A tyrosine near the end of the last helix is the landmark of this site on arsenate reductase from Flavobacteriaceae. Beside that helix run a short strand and a stretch of valine-bearing helical surface. The binder is a nanobody, and both chains are numbered sequentially, without an antibody numbering scheme. All structures and binding effects here are computed predictions, not laboratory findings.

Target: MRKVYYLSSCDTCKRILNDLQLPTDFELQDIKKIPISETDLDFLKSKVGNYEVLCNKRSQLYKSRNLKAQNLTENEYKQLILEHYTFLARPVIVVDEQVFVGNATKTIQVVKQYLGNV

Starting nanobody: QVQLVESGGGSVQAGGSLRLSCAASGSTSGILIMGWYRQAPGKQRELVAAIVSSGTTIYADFVKGRFTISRDNAKNTVYLQMNSLKPEDTAVYYCKALQGSRSRYNEYEDYWGQGTQVTVSS

Computed backbone of the complex, before any changes:
Amino acid sequence: MRKVYYLSSCDTCKRILNDLQLPTDFELQDIKKIPISETDLDFLKSKVGNYEVLCNKRSQLYKSRNLKAQNLTENEYKQLILEHYTFLARPVIVVDEQVFVGNATKTIQVVKQYLGNV
Amino acid sequence: QVQLVESGGGSVQAGGSLRLSCAASGSTSGILIMGWYRQAPGKQRELVAAIVSSGTTIYADFVKGRFTISRDNAKNTVYLQMNSLKPEDTAVYYCKALQGSRSRYNEYEDYWGQGTQVTVSS
Repeated sequence: MRKVYYLSSCDTCKRILNDLQLPTDFELQDIKKIPISETDLDFLKSKVGNYEVLCNKRSQLYKSRNLKAQNLTENEYKQLILEHYTFLARPVIVVDEQVFVGNATKTIQVVKQYLGNV
Repeated sequence: QVQLVESGGGSVQAGGSLRLSCAASGSTSGILIMGWYRQAPGKQRELVAAIVSSGTTIYADFVKGRFTISRDNAKNTVYLQMNSLKPEDTAVYYCKALQGSRSRYNEYEDYWGQGTQVTVSS
């Protein structure tokens, strides 16, 4: 599976996708138009180890609900991500069995290397 | 920790061949990329060839089909077959492994071998 979960209203996501020059066989899913399914989320969790890694802790909803002060369980992270698209960390880039999460410069550099973009 | 052990370097006449090997040992789970870099005196270290965990191969433009990278998954070993060697291929060749952390999100670690000298005389 070669797929990106992204947000089209996120300038950082758009810059990253332009920078990556992804092959045409990648499926792009705008998570505002098509929220991540439970099946897809469980696949991502199986590769990255836990739902917390997949959670966007910088979202307005995360801040307004004061979630940083709470000791959320794995199930609570899962339910947040399924509740609203802004709780999913973005982009999430799937290259076969490898999953890359978020917009950190080092992560995107590793994606480039993994794809052969020098 | 990952340890990389290189072998196969040496001296050869122009037009000759060498085969480099790099065996990875230790905690090798999560290696995403293995490959070869080279550094000639006064030059920056440059990518020669790499193979990613899916098996896709990557070559620098200067290789021009002369070198082939391959992998033995059972041995965690990558090979660089170097044919039609030229004096400009003279350099120290380094094996590199890039490993992703399974316990820390967005953490990646580079490991390097000791380097092996390749000398191509005209």

That tyrosine is the target's Y114. At the start, the nanobody surrounds it with L32 and I33 from CDR1 and V52, S53 and S54 from CDR2. In CDR3, L98 and Y108 lie against the same helix, while Y105 and N106 reach the strand. Each trial mutates the baseline, meaning the best design so far, and is compared with it.

What does V52N do in CDR2? The design ranks about the same, so the baseline stays. Valine packs against the target's Y114, and asparagine keeps that contact while adding a hydrogen bond to its backbone. The binder's S54 also changes how it bonds to Y114. A polar group must shed water to form such a bond, which may cancel the benefit.

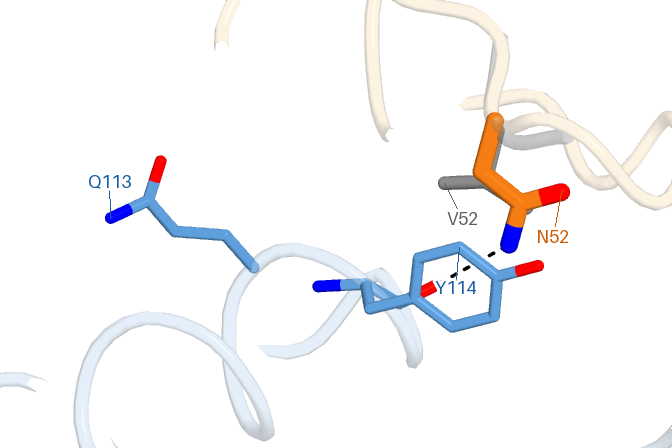
V52N beside target Q113 and Y114, with the old side chain gray, the new one orange and target residues blue. Only one of the repeated predictions is pictured each time, with dashes for its possible hydrogen bonds; the text counts only contacts that most of the models share.

How does I33L fare in CDR1? Its rank is essentially unchanged, and it is not kept. Isoleucine touches target Q113 and Y114, whereas leucine, branching farther from the backbone, touches only Q113. The binder's S54 loses its backbone bond to Y114, but its D110 gains a salt bridge to target K106, so losses and gains may balance.

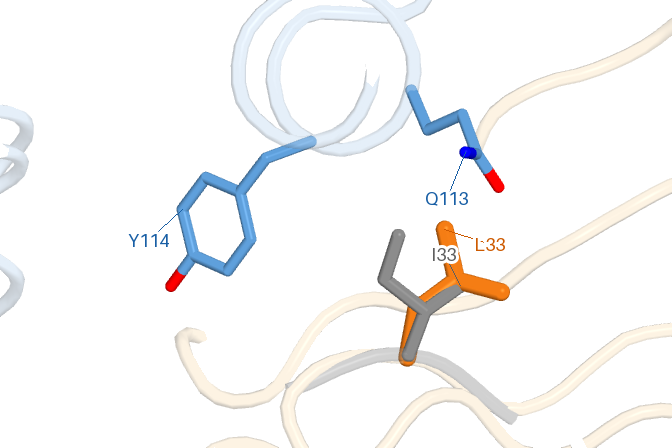
I33L with target Q113 and Y114.

What comes of L32A+S53V+Y105F+Y108R? The variant is predicted to bind far worse, and no reliable complex emerges. Alanine shortens the leucine that lay on target Q98 and Y114, and valine cannot make serine's hydrogen bond to Y114. In CDR3, one tyrosine loses its hydroxyl, and the other, which covered target K106, T107 and V110, becomes a positive arginine near a lysine. No single mutation can be blamed.

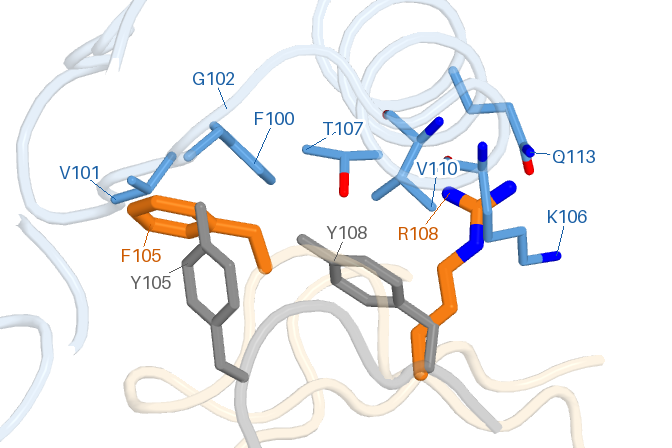
Y108R and Y105F laid onto the baseline pose, with target V101, K106, T107 and V110.

And S54P+Y105W+N106T+Y108H? This combination ranks far lower, with no dependable placement on the target. Proline constrains the backbone that bonded to target Y114, and tryptophan adds bulk against target V53 and V101. Threonine replaces the asparagine bonded to target V101 and T107, and histidine puts a smaller ring on the helix. Any of these could contribute.

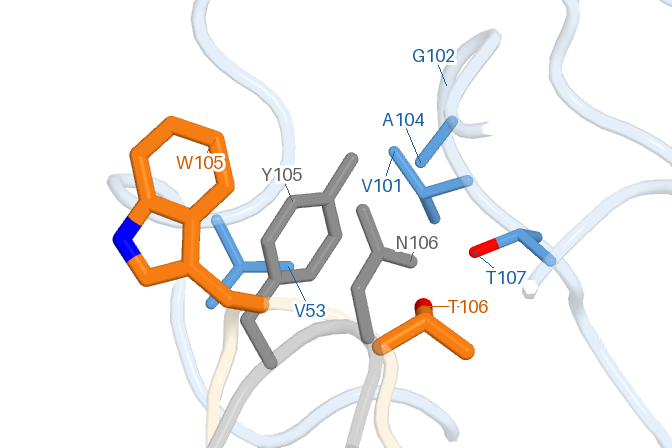
Y105W and N106T laid onto the baseline pose, with target V53, V101 and T107.

What does Y108H do alone? It underperforms by a wide margin in silico, leaving the binding position uncertain. Tyrosine spreads its ring across target K106, T107 and V110, and the smaller, more polar histidine probably covers that surface poorly. This mutation is enough to cause a loss like the previous trial's, though that does not clear its companions.

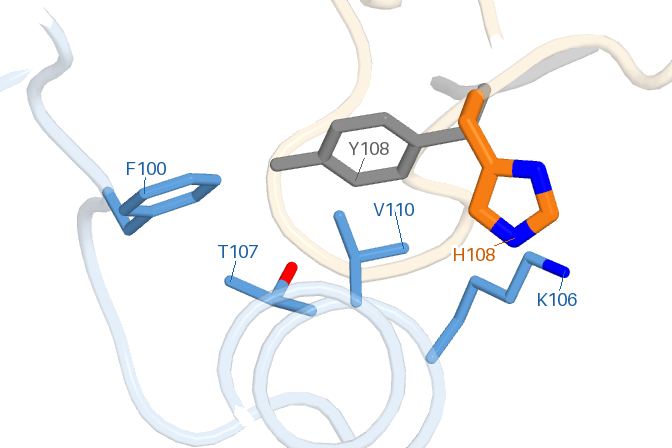
Y108H laid onto the baseline pose, with target F100, K106, T107 and V110.

Where does S54A leave the design? It ranks level with the baseline, which is retained. Alanine keeps the backbone hydrogen bond to target Y114 and adds a touch on target D96. A bond made by the main chain can survive a change of side chain, so the serine hydroxyl appears dispensable.

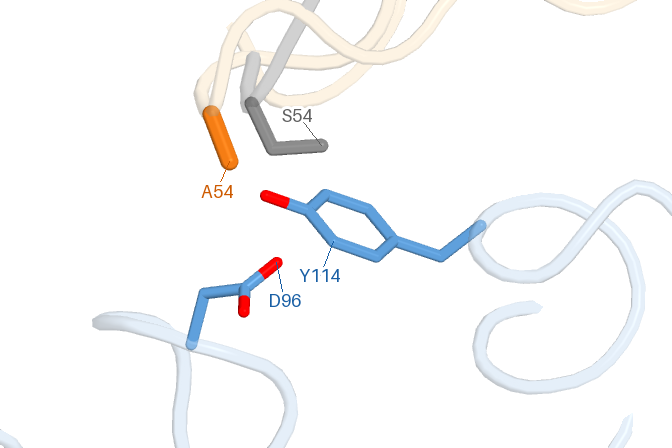
S54A with target D96 and Y114.

What follows from K96D, at the base of the binder's CDR3? A much weaker binder is expected, and it cannot be placed with confidence. The lysine only grazes target Q113, which hardly explains so large an effect. A short, negative aspartate might disturb how CDR3 is held.

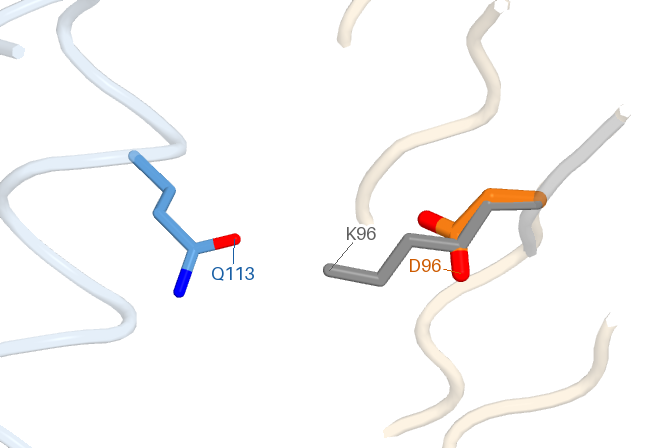
K96D laid onto the baseline pose, with target Q113.

How does V52S+S53N+S54G+L98I compare? There is no clear change in rank, and the baseline holds. Serine still packs on target Y114 and asparagine both bonds to and packs on it, but glycine scarcely reaches it. Isoleucine only brushes target V110 and Q113, where leucine packed on V110. Elsewhere, binder T56 meets target L115, I58 meets Q113, and D110 pairs with K106. An even result can conceal opposing effects.

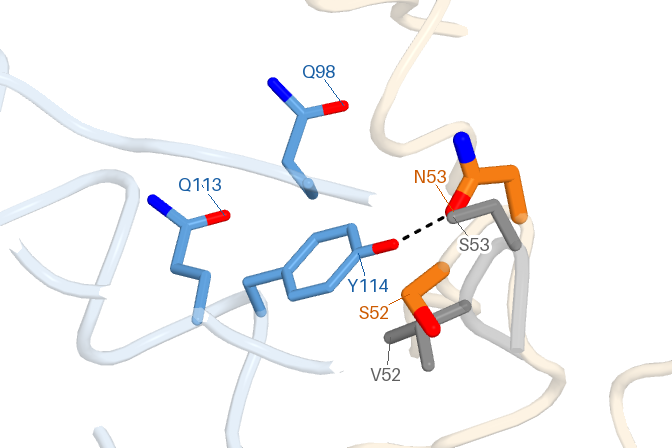
S53N and V52S with target Q98, Q113 and Y114.

What about L98I by itself? It outperforms the baseline in silico and is carried forward. Isoleucine packs on target V110 as leucine did, but its surroundings change. Binder N106 gains a backbone hydrogen bond to target T107, Y108 reaches target F100, and D110 forms the salt bridge to K106. Branching next to the backbone may help settle CDR3, although the previous trial shows that the advantage does not appear in every context.

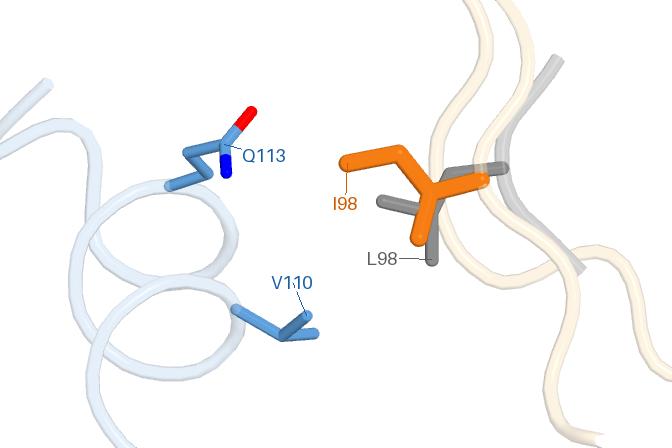
L98I with target V110 and Q113.

What happens with K96N? The design ranks far worse and docks differently. In the current baseline, the lysine hydrogen-bonds to target Q113, whereas asparagine ends up against target K106. Since both aspartate and neutral asparagine fare badly, the likely problem is losing lysine's reach or positive charge.

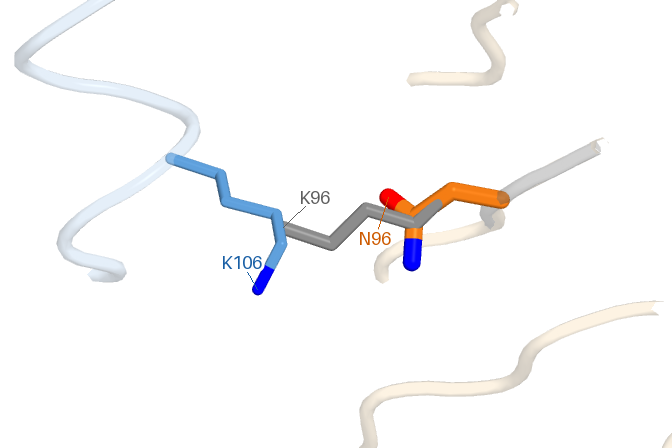
K96N with target K106, the old binder laid onto the variant's pose.

What is the effect of G100R in CDR3? The variant is predicted to bind better and becomes the baseline. Glycine had no lasting contact, while arginine hydrogen-bonds to target Q98 and the backbone of V99. Binder Y105 now packs on V99 too, although N106 loses its bond to the backbone of target V101. A long side chain rich in hydrogen-bond donors seems well suited to the strand's exposed edge.

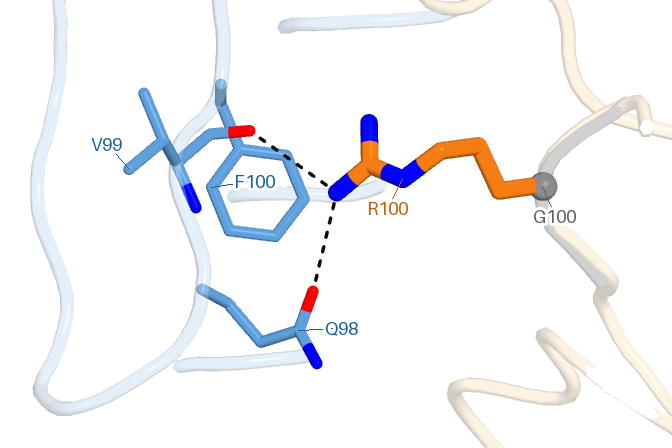
G100R with target Q98, V99 and F100.

How does I58K turn out in CDR2? It ranks neither higher nor lower and is set aside. Lysine preserves isoleucine's packing on target G116 and adds a hydrogen bond to its backbone. Near the target's chain end, that bond probably competes with water and adds little.

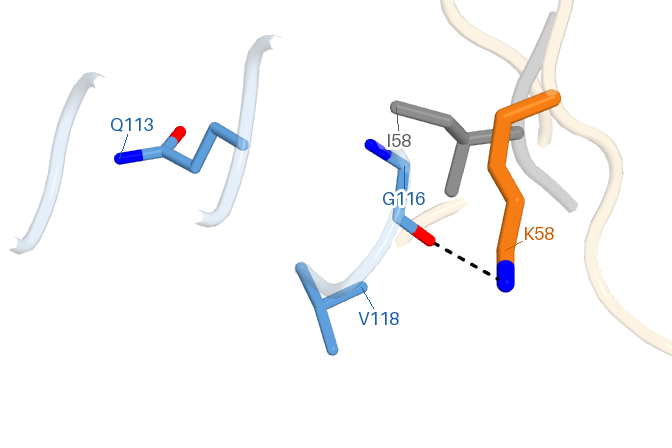
I58K with target Q113, G116 and V118.

What does Y105F do on its own? Predicted binding is about the same, and tyrosine stays. Phenylalanine still packs on target V48, V53 and V99, but gives up the contact with V101 and the hydrogen bond to the V99 backbone. Binder N106 also loses its backbone bond to target T107. The ring against these valines appears to matter more than the hydroxyl.

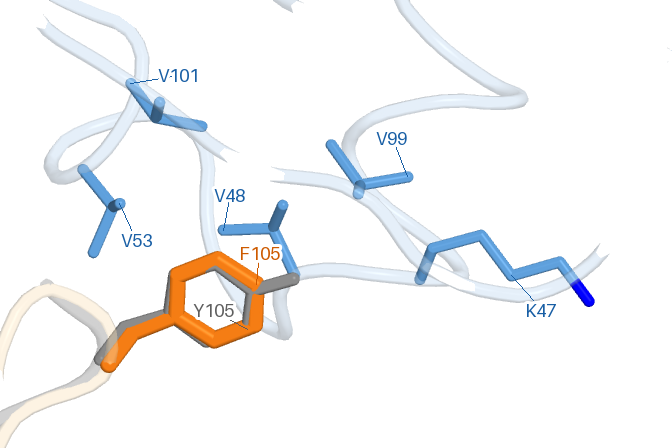
Y105F with target V48, V53, V99 and V101.

What results from L32H+I33M+S53R+Y108D? It ranks much lower, with no trustworthy complex. Histidine and methionine alter the CDR1 packing around target Y114, and a bulky arginine replaces the serine bonded to it. Aspartate removes the ring from target F100, K106, T107 and V110. Given Y108H, that is a plausible cause, but this trial does not isolate it.

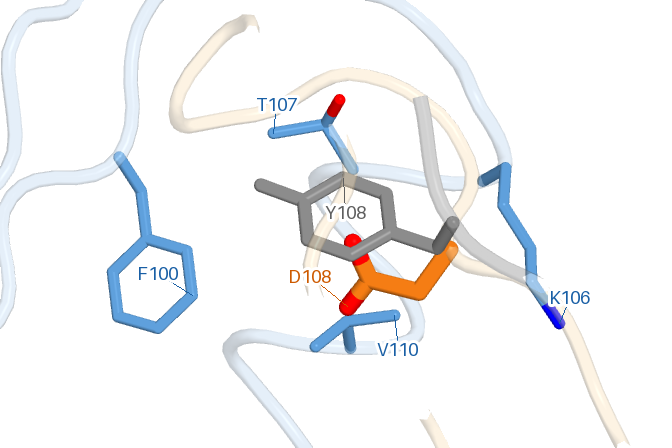
Y108D laid onto the baseline pose, with target F100, K106, T107 and V110.

How does Y108S perform? It is expected to be a far weaker binder, again without a settled position. Serine has a hydroxyl but lacks the ring that spans target F100, K106, T107 and V110. Together with the histidine result, this suggests that the site needs a broad, largely nonpolar surface.

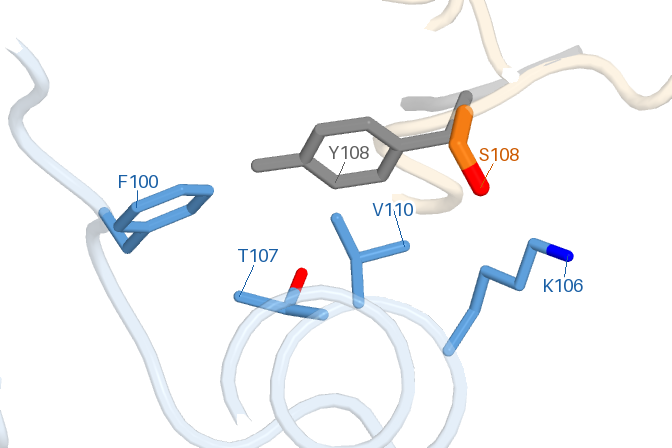
Y108S laid onto the baseline pose, with target F100, K106, T107 and V110.

What changes with R100N? The design underperforms in silico, so arginine remains. Asparagine makes only glancing contact with target Q98, and arginine's bonds to Q98 and the V99 backbone disappear. Binder Y105 loses its packing on V99 and N106 its backbone bond to T107, though K96 bonds to target Q113. Like glycine, asparagine is probably too short to bridge the gap.

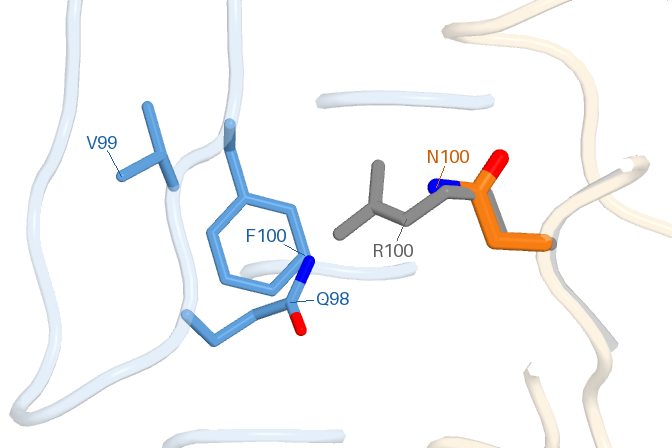
R100N with target Q98, V99 and F100.

Where does L32K+I33P+S54R+Y108F rank? Far lower than the baseline, and its docking is unresolved. Lysine and proline replace the hydrophobic CDR1 pair against target Q98, Q113 and Y114, while arginine adds bulk and charge beside Y114. Phenylalanine retains a ring for the helix but lacks the hydroxyl. With so much changed, whether that hydroxyl matters remains open.

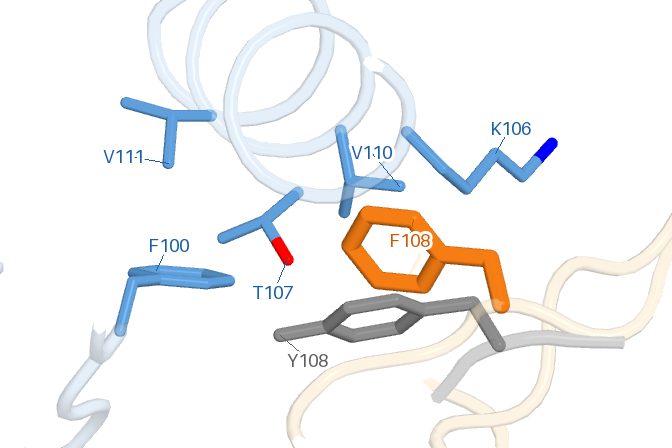
Y108F laid onto the baseline pose, with target F100, K106, T107 and V110.

What does S53D+S101N+R102A+N106S bring? It ranks higher and takes over as the baseline. In CDR2, aspartate keeps serine's hydrogen bond to target Y114, packs on it and also bonds to target Q98. In CDR3, S106 keeps the backbone bond to target T107 and restores a bond to the V101 backbone, while K96 bonds to Q113. Binder positions 101 and 102 have no steady contact before or after. The added bonds may explain the gain, but the credit belongs to the group.

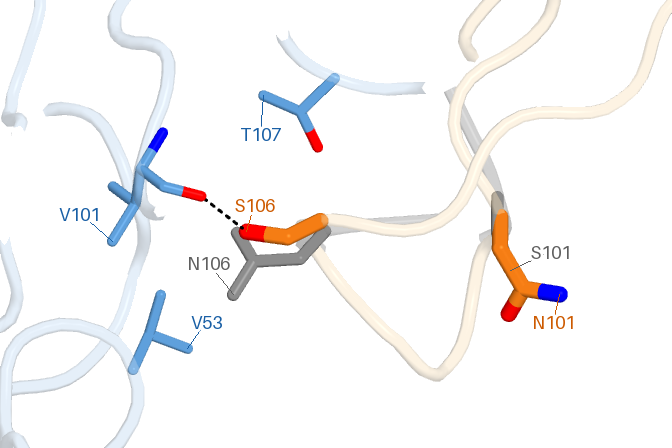
N106S and S101N with target V53, V101 and T107.

And what of V52Y+K96N+R100M+Y105I? The prediction is for much worse binding, with no convincing arrangement of the complex. Tyrosine may crowd target Y114, and methionine cannot reproduce arginine's bonds to the strand. Isoleucine removes the ring from the target's valines, and asparagine replaces the lysine bonded to Q113. K96N was already damaging alone, so the others' share is unknown.

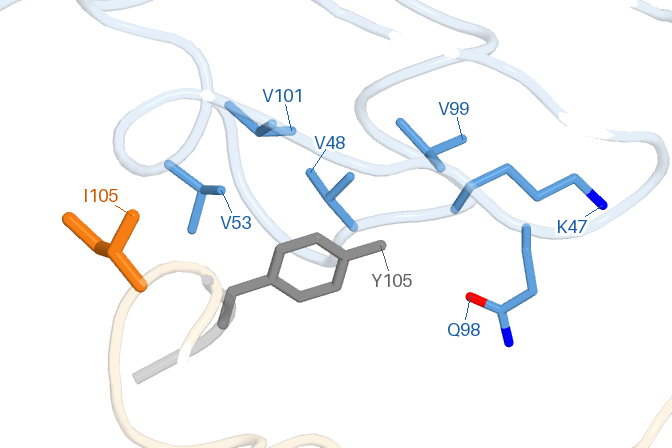
Y105I laid onto the baseline pose, with target V48, V53, V99 and V101.

The best design overall carries S53D+L98I+G100R+S101N+R102A+N106S. It ranks far better than the starting nanobody, and its interface is predicted with confidence.

Final nanobody: QVQLVESGGGSVQAGGSLRLSCAASGSTSGILIMGWYRQAPGKQRELVAAIVDSGTTIYADFVKGRFTISRDNAKNTVYLQMNSLKPEDTAVYYCKAIQRNASRYSEYEDYWGQGTQVTVSS

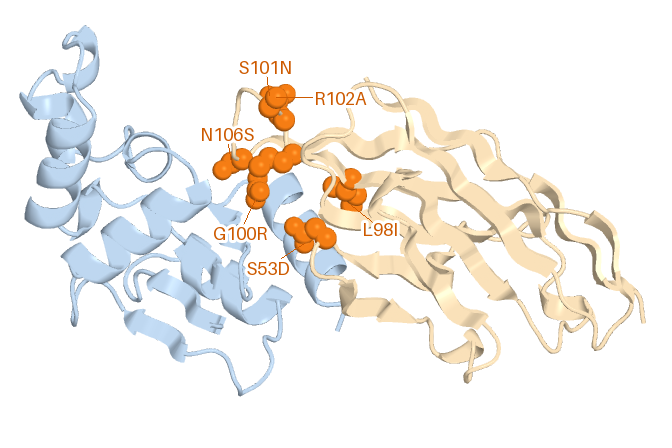
The final complex, with the target pale blue, the binder pale orange and the side chains that differ from the start as orange spheres.

Along the target's helix, the predictions favor tyrosine at binder position 108, isoleucine at 98 against V110, and lysine at 96 within reach of Q113, with the binder's D110 pairing with target K106. Along the strand, they favor a long arginine at 100 for Q98 and the V99 backbone, and an aromatic ring at 105 for the valine patch. Aspartate at 53 and serine at 106 fit the hydrogen-bonding groups nearby, though they are supported only as part of a combination.

Around target Y114, the best design keeps hydrophobic residues at binder positions 32, 33 and 52. Modest changes at 33, 52, 54 and 58 are tolerated, but extra hydrogen bonds at 52 or 58 bring no predicted gain. The predictions argue most clearly against a smaller, polar residue at binder position 108, or a short side chain in place of the binder's K96 or R100.